# Designing a minibinder for the ribonuclease P protein

The target is the ribonuclease P protein component from Nitrospirota.

Target sequence: MPNDSLRSLAKRRDFELVFKEGLSAAAKYLVVYARPNELSWNRLGLSVSKKIGNAVIRNRVKRLLREAVREVLEGASHHYDFVIVAKKTAAEAGLENFIREIEKFLPKISHEKSSDSIH

Starting binder: QNPLGYLSLAEMRAFIRDFRALRRQGLSDEEAYTRVFEKYPGAEAVRRHPYQGYTEESLEAVLDARENQ

Co-folded model of the target and the binder:
């Protein structure tokens, strides 16, 4: 079933490829990157710096970001490698804030090609 | 294509230094971003793409992320 199709982006070179070739957008809480992959699942890499807060705060941010990505990607038919960089302001954000920023980014990666009306 | 993604880490550090200096001179985030990118190969591509919302804080966060991967 596709509902558990979000895995960790673990390797350094995969992070670097997304930073280099991915589409990106910077927003209030997050900088979001995405690059299409050829896998049967999405992968997510999180960068949550120690500058954001203590381990409790960082772990909360990581959990909320994973939840937000899962919600936004529910039912998606295309797969991407995502990297999300949390800014200092992310320590103050809730789930809905993260969902909105990721949702705002998503159309950019789904419209990257054709103009669209009839195709 | 992400123009910022083609910078090496050293180039990104220099970019942020120059961006910060222009912001201190009063340029907006978008003006500073565009002006500093004019120093790099492919700067014309940056002018043709929408500004992606980068602030100093966003740029520093991305540099930290890239350095710690």
């Amino acid at each position: 079933m596709p509902n558990d199709s979000l895995r960790s982006l673990a390797k350094r070179r995969d992070f670097e490829l997304v930073f280099k070739e991915g589409l990106s957008a910077a927003a209030k809480y997050l900088v979001v990157y995405a690059r299409p992959n050829e896998l049967s699942w999405n992968r997510l890499g999180l960068s949550v710096s120690k500058k954001i807060g203590n381990a409790v705060i960082r772990n909360r941010v990581k959990r909320l970001l994973r939840e937000a990505v899962r919600e936004v990607l529910e039912g998606a038919s295309h797969h991407y490698d995502f990297v999300i960089v949390a800014k200092k302001t992310a320590a103050e954000a809730g789930l809905e804030n993260f969902i909105r920023e990721i949702e705002k980014f998503l159309p950019k990666i789904s419209h990257e090609k054709s103009s669209d009306s009839i195709h | 294509q992400n123009p910022l993604g083609y910078l090496s880490l050293a180039e990104m550090r220099a970019f942020i230094r120059d961006f910060r200096a222009l912001r201190r001179q009063g340029l907006s985030d978008e003006e500073a971003y565009t002006r500093v990118f004019e120093k790099y190969p492919g700067a014309e591509a940056v002018r043709r793409h929408p500004y992606q919302g980068y602030t100093e804080e966003s740029l520093e966060a991305v540099l930290d992320a890239r350095e710690n991967q």

All structures and binding effects described here are computed predictions, not measurements.

## The fourth helix and the loop before it

Q: True or false: V to F at position 62, with R to M at position 66, would cost the binder some predicted binding.

A: True, a great deal, so the starting binder remains the working design. In its fourth helix, V62 rests against target V31 and Y33, and R66 against target F19. The candidate has no reliable placement on the target, and neither replacement can be blamed separately.

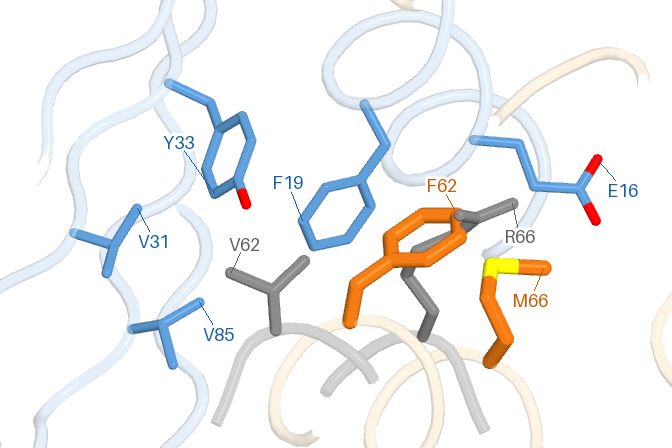
V to F at position 62 and R to M at position 66 near target F19, V31 and Y33, with old side chains gray, new ones orange and target residues blue. These views use one predicted model apiece and draw its polar contacts as dashes; the description keeps to bonds found in a majority of the models.

Q: Might M to L at position 12, with A to V at position 61, make this a weaker binder?

A: Yes, weaker by prediction, and both are dropped. Position 12 has no lasting target contact. Valine at 61 sits more firmly against target V85 and K87 than alanine does, but binder Y54 loses its hydrogen bond to target Y33.

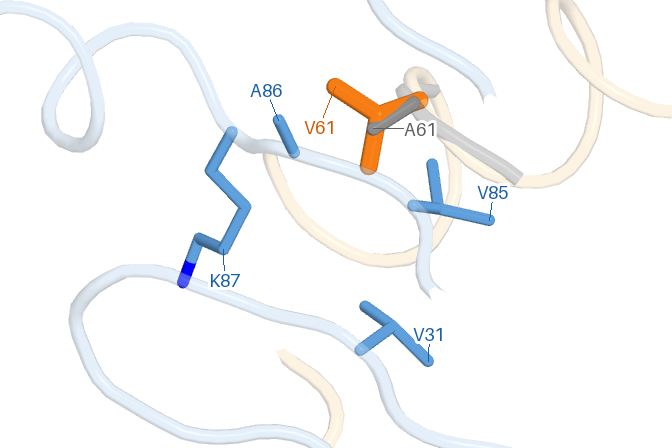
A to V at position 61 near target V85, A86 and K87.

Q: Is Q to A at position 52 harmful or helpful?

A: Helpful, the prediction suggests, and it joins the working design. This loop residue keeps its backbone hydrogen bond with target A26, which needs no long side chain. The gain may come from new hydrogen bonds elsewhere: binder N2 to the backbone of target G22, and the backbone of binder Q69 to target R12.

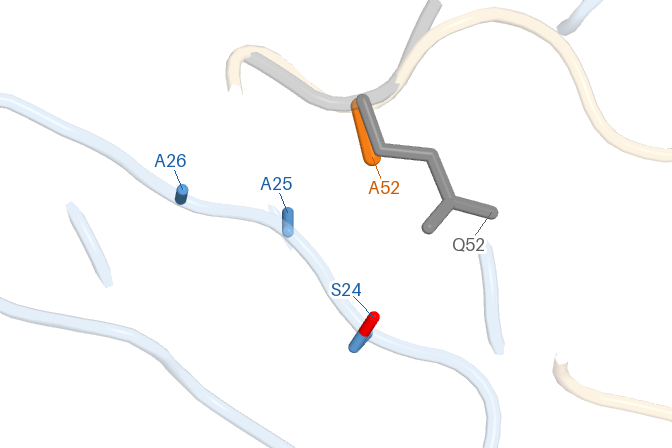
Q to A at position 52 near target S24, A25 and A26.

Q: True or false: A to P at position 43, with A to Q at position 52, would cost some binding.

A: True, predicted binding falls, so both alanines stay. Position 43 makes no consistent target contact. The restored glutamine lies against target S24 and keeps the backbone bond with target A26, but binder N2 loses its bond to target G22. This fits a preference for alanine at 52, although proline may also disturb the third helix.

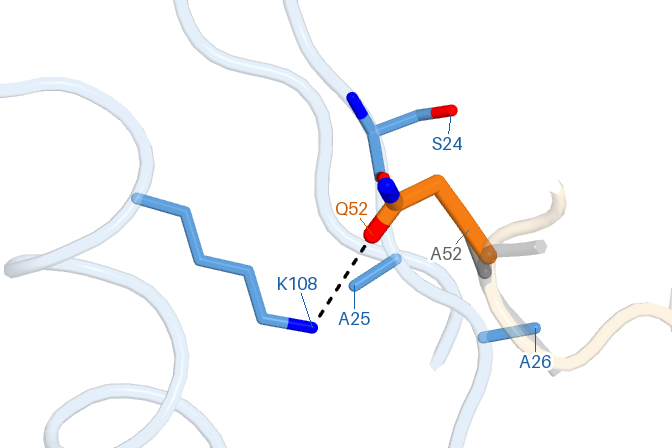
A to Q at position 52 near target S24, A25 and A26.

Q: Could you tell me whether L to N at position 9, with Y to F at position 54, weakens the binder?

A: It is predicted to be stronger, in fact, and both are carried forward. Position 9 has no regular target partner. Without the tyrosine hydroxyl, position 54 gives up hydrogen bonds to target S24 and Y33, but its ring still covers the nonpolar target residues A26 and V31. Binder Q1 now meets target K20, and binder N2 bonds to the backbone of target F19 and K20, while binder Q69 loses its bond to target R12. Neither replacement can take sole credit.

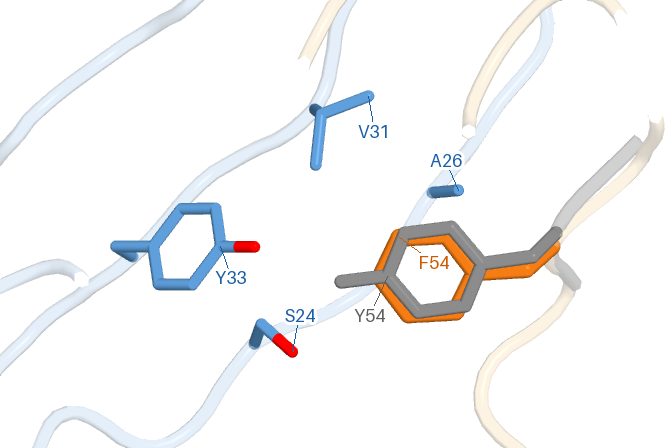
Y to F at position 54 near target S24, A26, V31 and Y33.

## The chain ends and the first helix

Q: Is N to L at position 2, with Q to M at position 69, harmful or helpful?

A: Very harmful, by prediction, and neither is kept. Leucine's side chain cannot form the hydrogen bonds that asparagine makes to the backbone of target F19, K20 and G22, and binder Q1 also leaves target K20. These losses may outweigh the contacts of M69, which lies along target F15, E16 and F19 and bonds through its backbone to target R12.

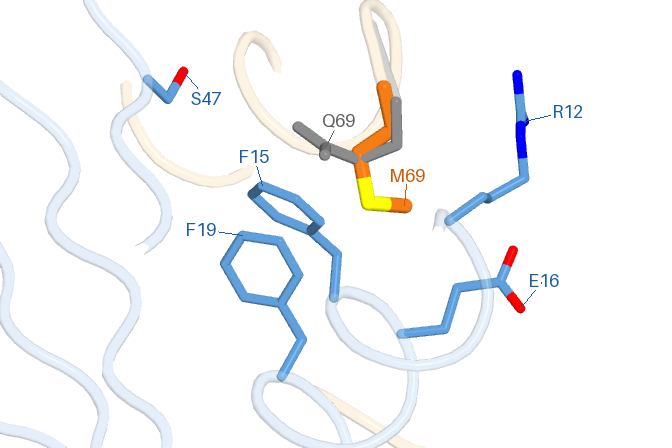
Q to M at position 69 near target R12, F15, E16 and F19.

Q: True or false: N to S at position 2, with E to D at position 57, would cost some binding.

A: True, much predicted binding is lost, and the working design stands. Serine only grazes the target where asparagine makes hydrogen bonds, aspartate hardly reaches target K87 where glutamate rests against it, and binder Q1 loses target K20. Both new side chains may be too short, though their effects are not separated.

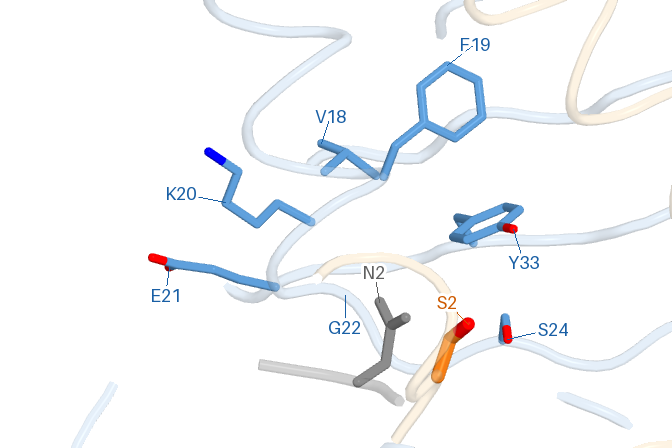
N to S at position 2 near target F19, K20 and G22.

Q: I wonder, does L to A at position 22 make a weaker binder?

A: No, a stronger one in the prediction, so it enters the working design. Neither residue at this first-helix position keeps contact with the target, so the contacts do not explain the gain.

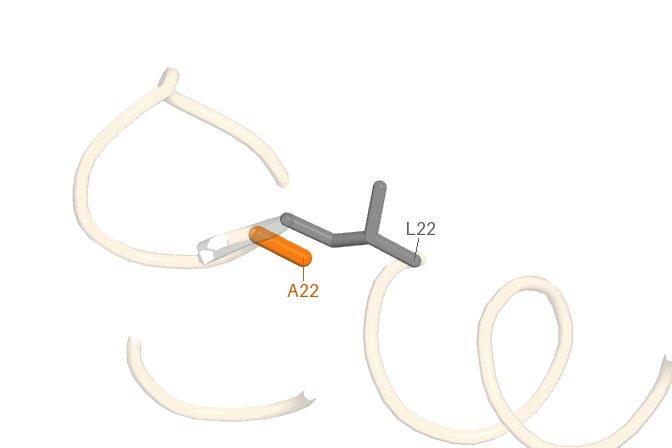
L to A at position 22, with no target residue near enough to draw.

## The helix face along target V85 and K87

Q: Is S to D at position 58 harmful or helpful?

A: Very harmful to modelled binding, so serine stays. Aspartate trades serine's hydrogen bond to target K87 for a salt bridge and presses against target A26 and V31. Meanwhile, the backbone bonds from binder N2 to target K20 and binder A52 to target A26 disappear. The larger, charged group may push the binder out of alignment.

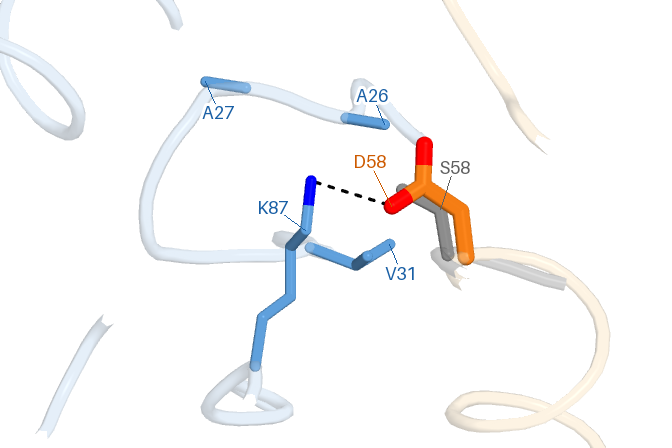
S to D at position 58 near target A26, V31 and K87.

Q: True or false: E to A at position 44, with A to D at position 61, would cost some binding.

A: True, computed binding drops, and both are discarded. Position 44 has no stable target contact. Where A61 only brushes the target, aspartate forms a salt bridge with target K51 and leans on target K87. However, binder E57 and S58 lose their hydrogen bonds to target K88 and K87, respectively, which may cost more than the salt bridge adds.

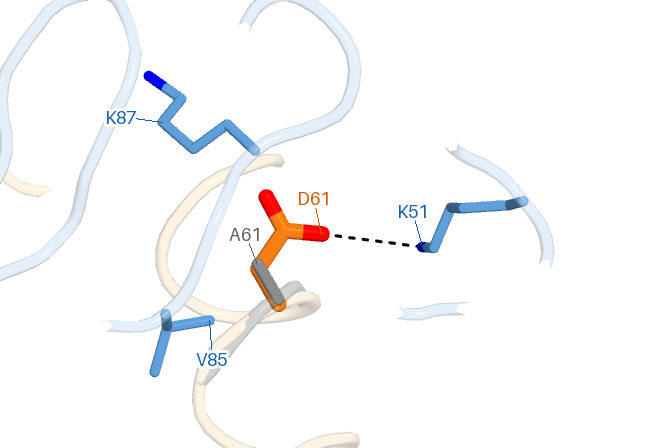
A to D at position 61 near target K51, V85 and K87.

Q: Might A to E at position 65 make this a weaker binder?

A: Yes, far weaker by prediction, and it is rejected. Alanine nestles against target F19 and V85, whereas the candidate finds no dependable binding arrangement. A long, charged side chain probably suits this tight, nonpolar spot poorly.

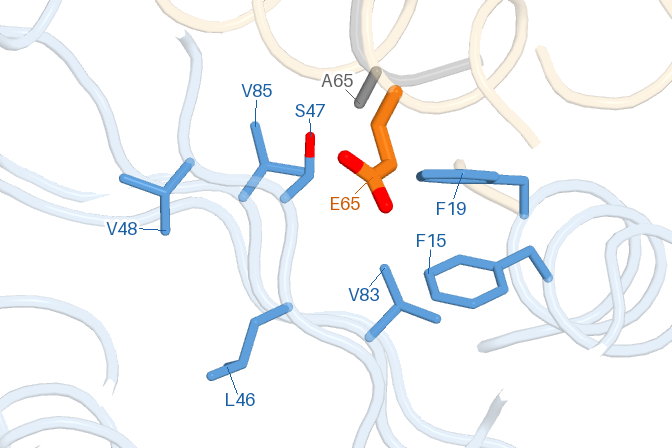
A to E at position 65, overlaid on the earlier design's pose, near target F15, F19 and V85.

Q: Is A to V at position 65 harmful or helpful?

A: Very harmful, the prediction suggests, so alanine remains. The binder shifts, taking position 65 from target F19 and V85 to target R12 and F15. Binder N2 and A52 lose hydrogen bonds to target K20 and A26, and binder R20 approaches target K51, another positive charge. Even modest nonpolar bulk seems too much here.

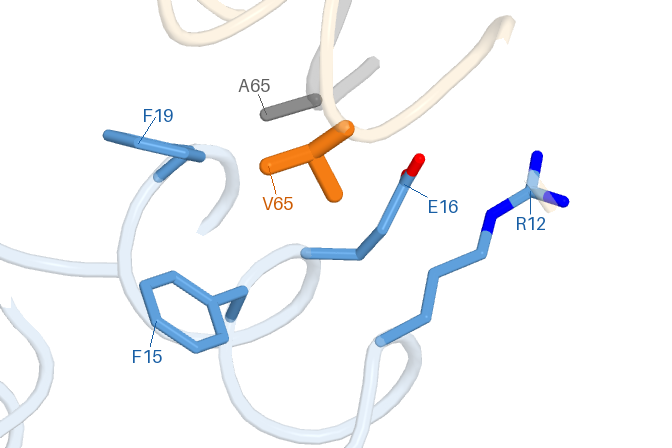
A to V at position 65, with the old binder overlaid on the new pose, near target R12, F15 and F19.

## The loops beside target A26 and K20

Q: True or false: F to S at position 54, with R to H at position 66, would cost some binding.

A: True, the predicted loss is large, and neither is adopted. In the working design, F54 covers target A26 and V31 and R66 lies on target F19. The candidate cannot be placed with confidence, and either replacement could be responsible.

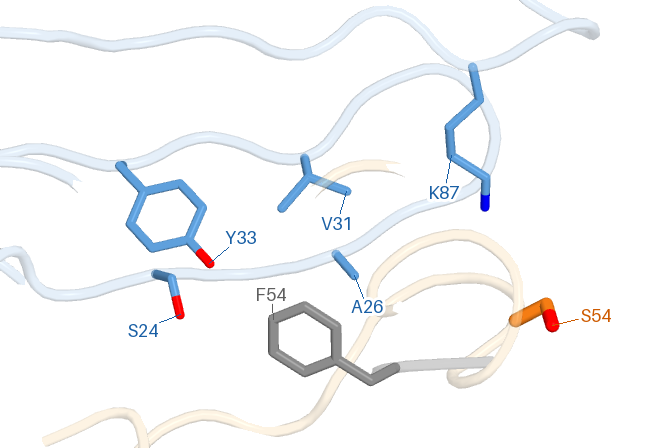
F to S at position 54, overlaid on the earlier design's pose, near target A26, V31 and Y33.

Q: Could you tell me whether F to I at position 54 weakens the binder?

A: Yes, it is predicted to be far weaker, so phenylalanine stays. No convincing complex emerges with isoleucine. Being nonpolar is apparently not enough: a flat ring may fit over target A26 and V31 in a way that a branched chain cannot.

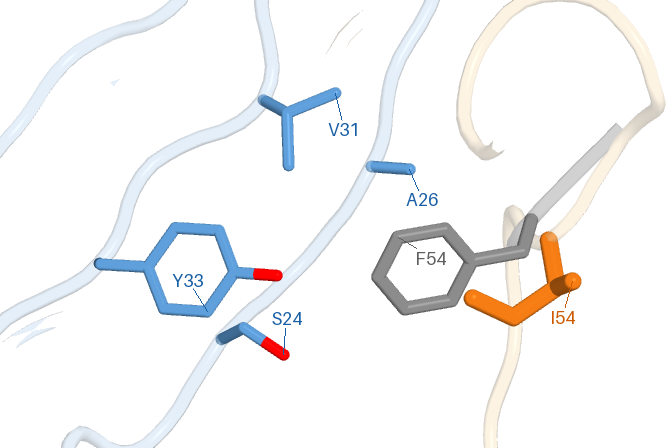
F to I at position 54, overlaid on the earlier design's pose, near target A26, V31 and Y33.

Q: Is G to W at position 53 harmful or helpful?

A: Very harmful to expected binding, and it is set aside. Glycine only skims target A26, yet tryptophan leaves the binder without a reliable placement. The loop may need glycine's small size or backbone freedom to position binder A52 and F54.

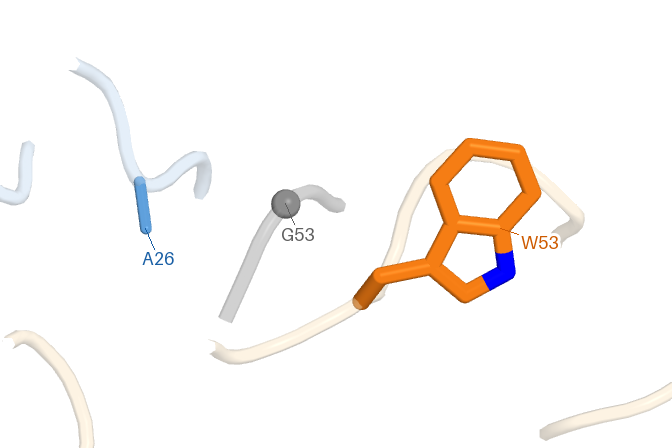
G to W at position 53, overlaid on the earlier design's pose, near target A26.

Q: True or false: G to R at position 5 would cost some binding.

A: True, predicted binding falls steeply, and glycine is retained. It lightly touches target F19 and K20, while the arginine candidate has no well-defined bound position. Crowding, or repulsion from target K20, is a plausible cause.

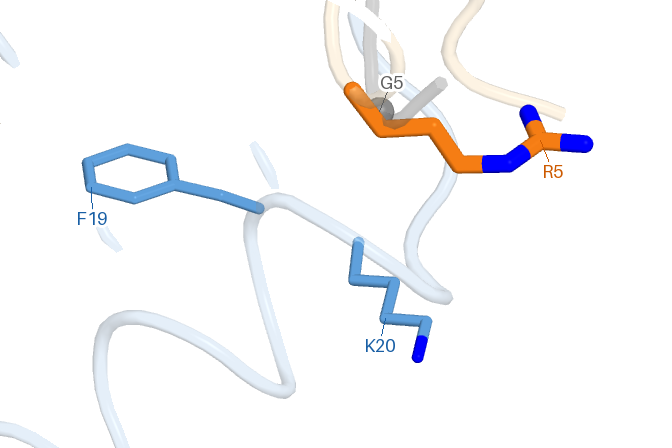
G to R at position 5 near target F19 and K20.

## Helix contacts with target K87 and F19

Q: I wonder, does E to N at position 57 make a weaker binder?

A: Yes, much weaker in the prediction, so glutamate stays. E57 lies along target K87 and hydrogen bonds to the backbone of target K88, whereas asparagine scarcely meets K87. Binder Q1 and N2 also lose contacts with target K20, as does binder V62 with target F19. Together with the earlier aspartate candidate, this suggests that reach matters, perhaps alongside charge.

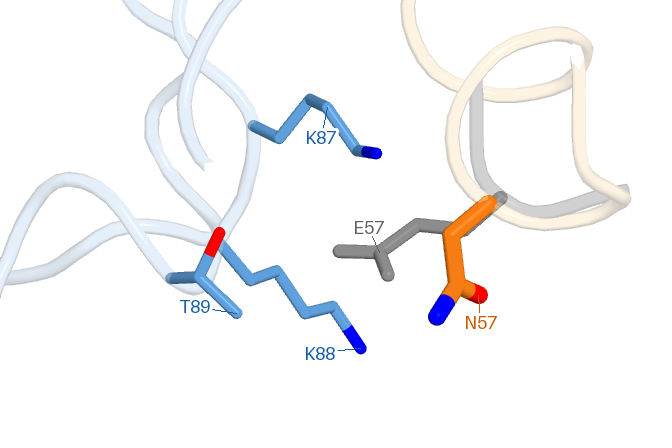
E to N at position 57 near target K87, K88 and T89.

Q: Is S to T at position 58 harmful or helpful?

A: Very harmful, as computed, and it is not kept. Threonine preserves the hydrogen bond to target K87, and binder Q1 gains bonds to target S24. But binder N2 and A52 lose the same backbone bonds as with aspartate at 58, which points to size as the likely shared problem.

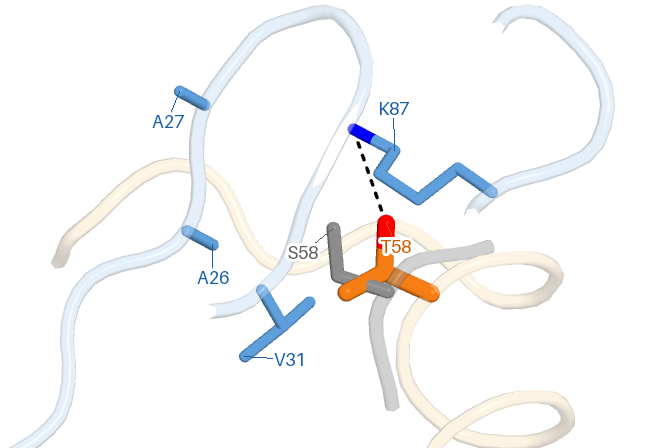
S to T at position 58 near target A26, V31 and K87.

Q: True or false: R to H at position 66, by itself, would cost some binding.

A: True, much of the predicted binding goes, and arginine stays. R66 rests on target F19, while histidine yields no trustworthy complex. Arginine's length and flat, charged tip may suit that ring, which also fits the earlier losses in candidates carrying methionine or histidine here.

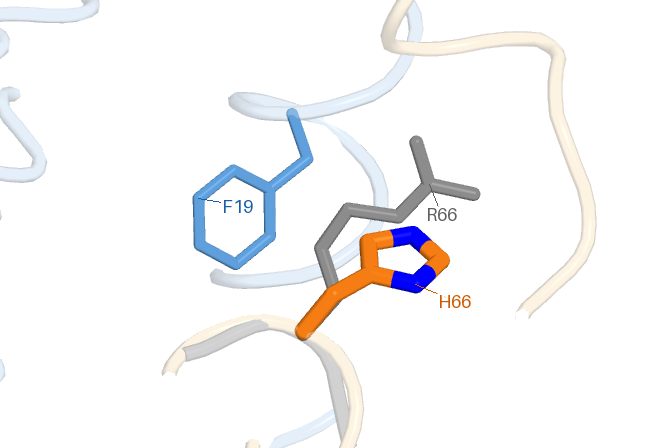
R to H at position 66 near target F19.

## What this target wants from a binder

The best design carries L to N at position 9, L to A at position 22, Q to A at position 52 and Y to F at position 54. It is predicted to bind far better than the starting binder, with a confidently modelled interface.

Final sequence: QNPLGYLSNAEMRAFIRDFRAARRQGLSDEEAYTRVFEKYPGAEAVRRHPYAGFTEESLEAVLDARENQ

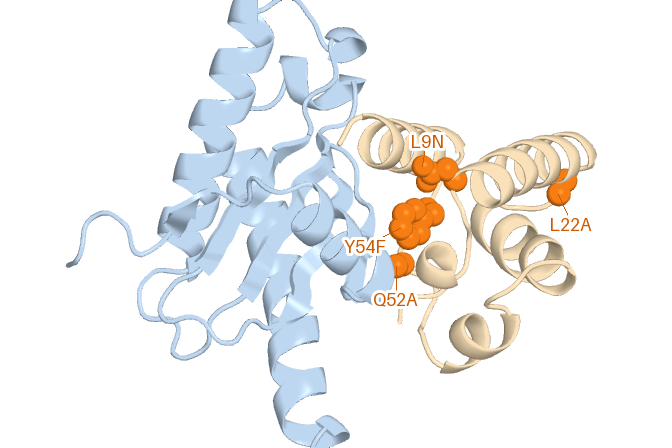
The whole final complex, with the target pale blue, the binder pale orange and side chains that differ from the start as orange spheres.

The predictions favor loops that hydrogen bond to the target's backbone: asparagine at binder position 2 for target F19, K20 and G22, and alanine at 52 pairing backbones with target A26. They also favor an aromatic ring at 54, which appears not to need a hydroxyl, and glycine over the bulky residues tried at 5 and 53.

In the binder's fourth helix, they favor a long glutamate at 57 and a small serine at 58 beside target K87, with alanine at 61 and 65. Binder V62, A65, R66 and Q69 gather around target F19, although positions 62 and 69 are never varied alone.

The predictions discourage extra bulk at 58 or 65, shorter side chains at 57 or 66, and new salt bridges gained at the expense of existing hydrogen bonds.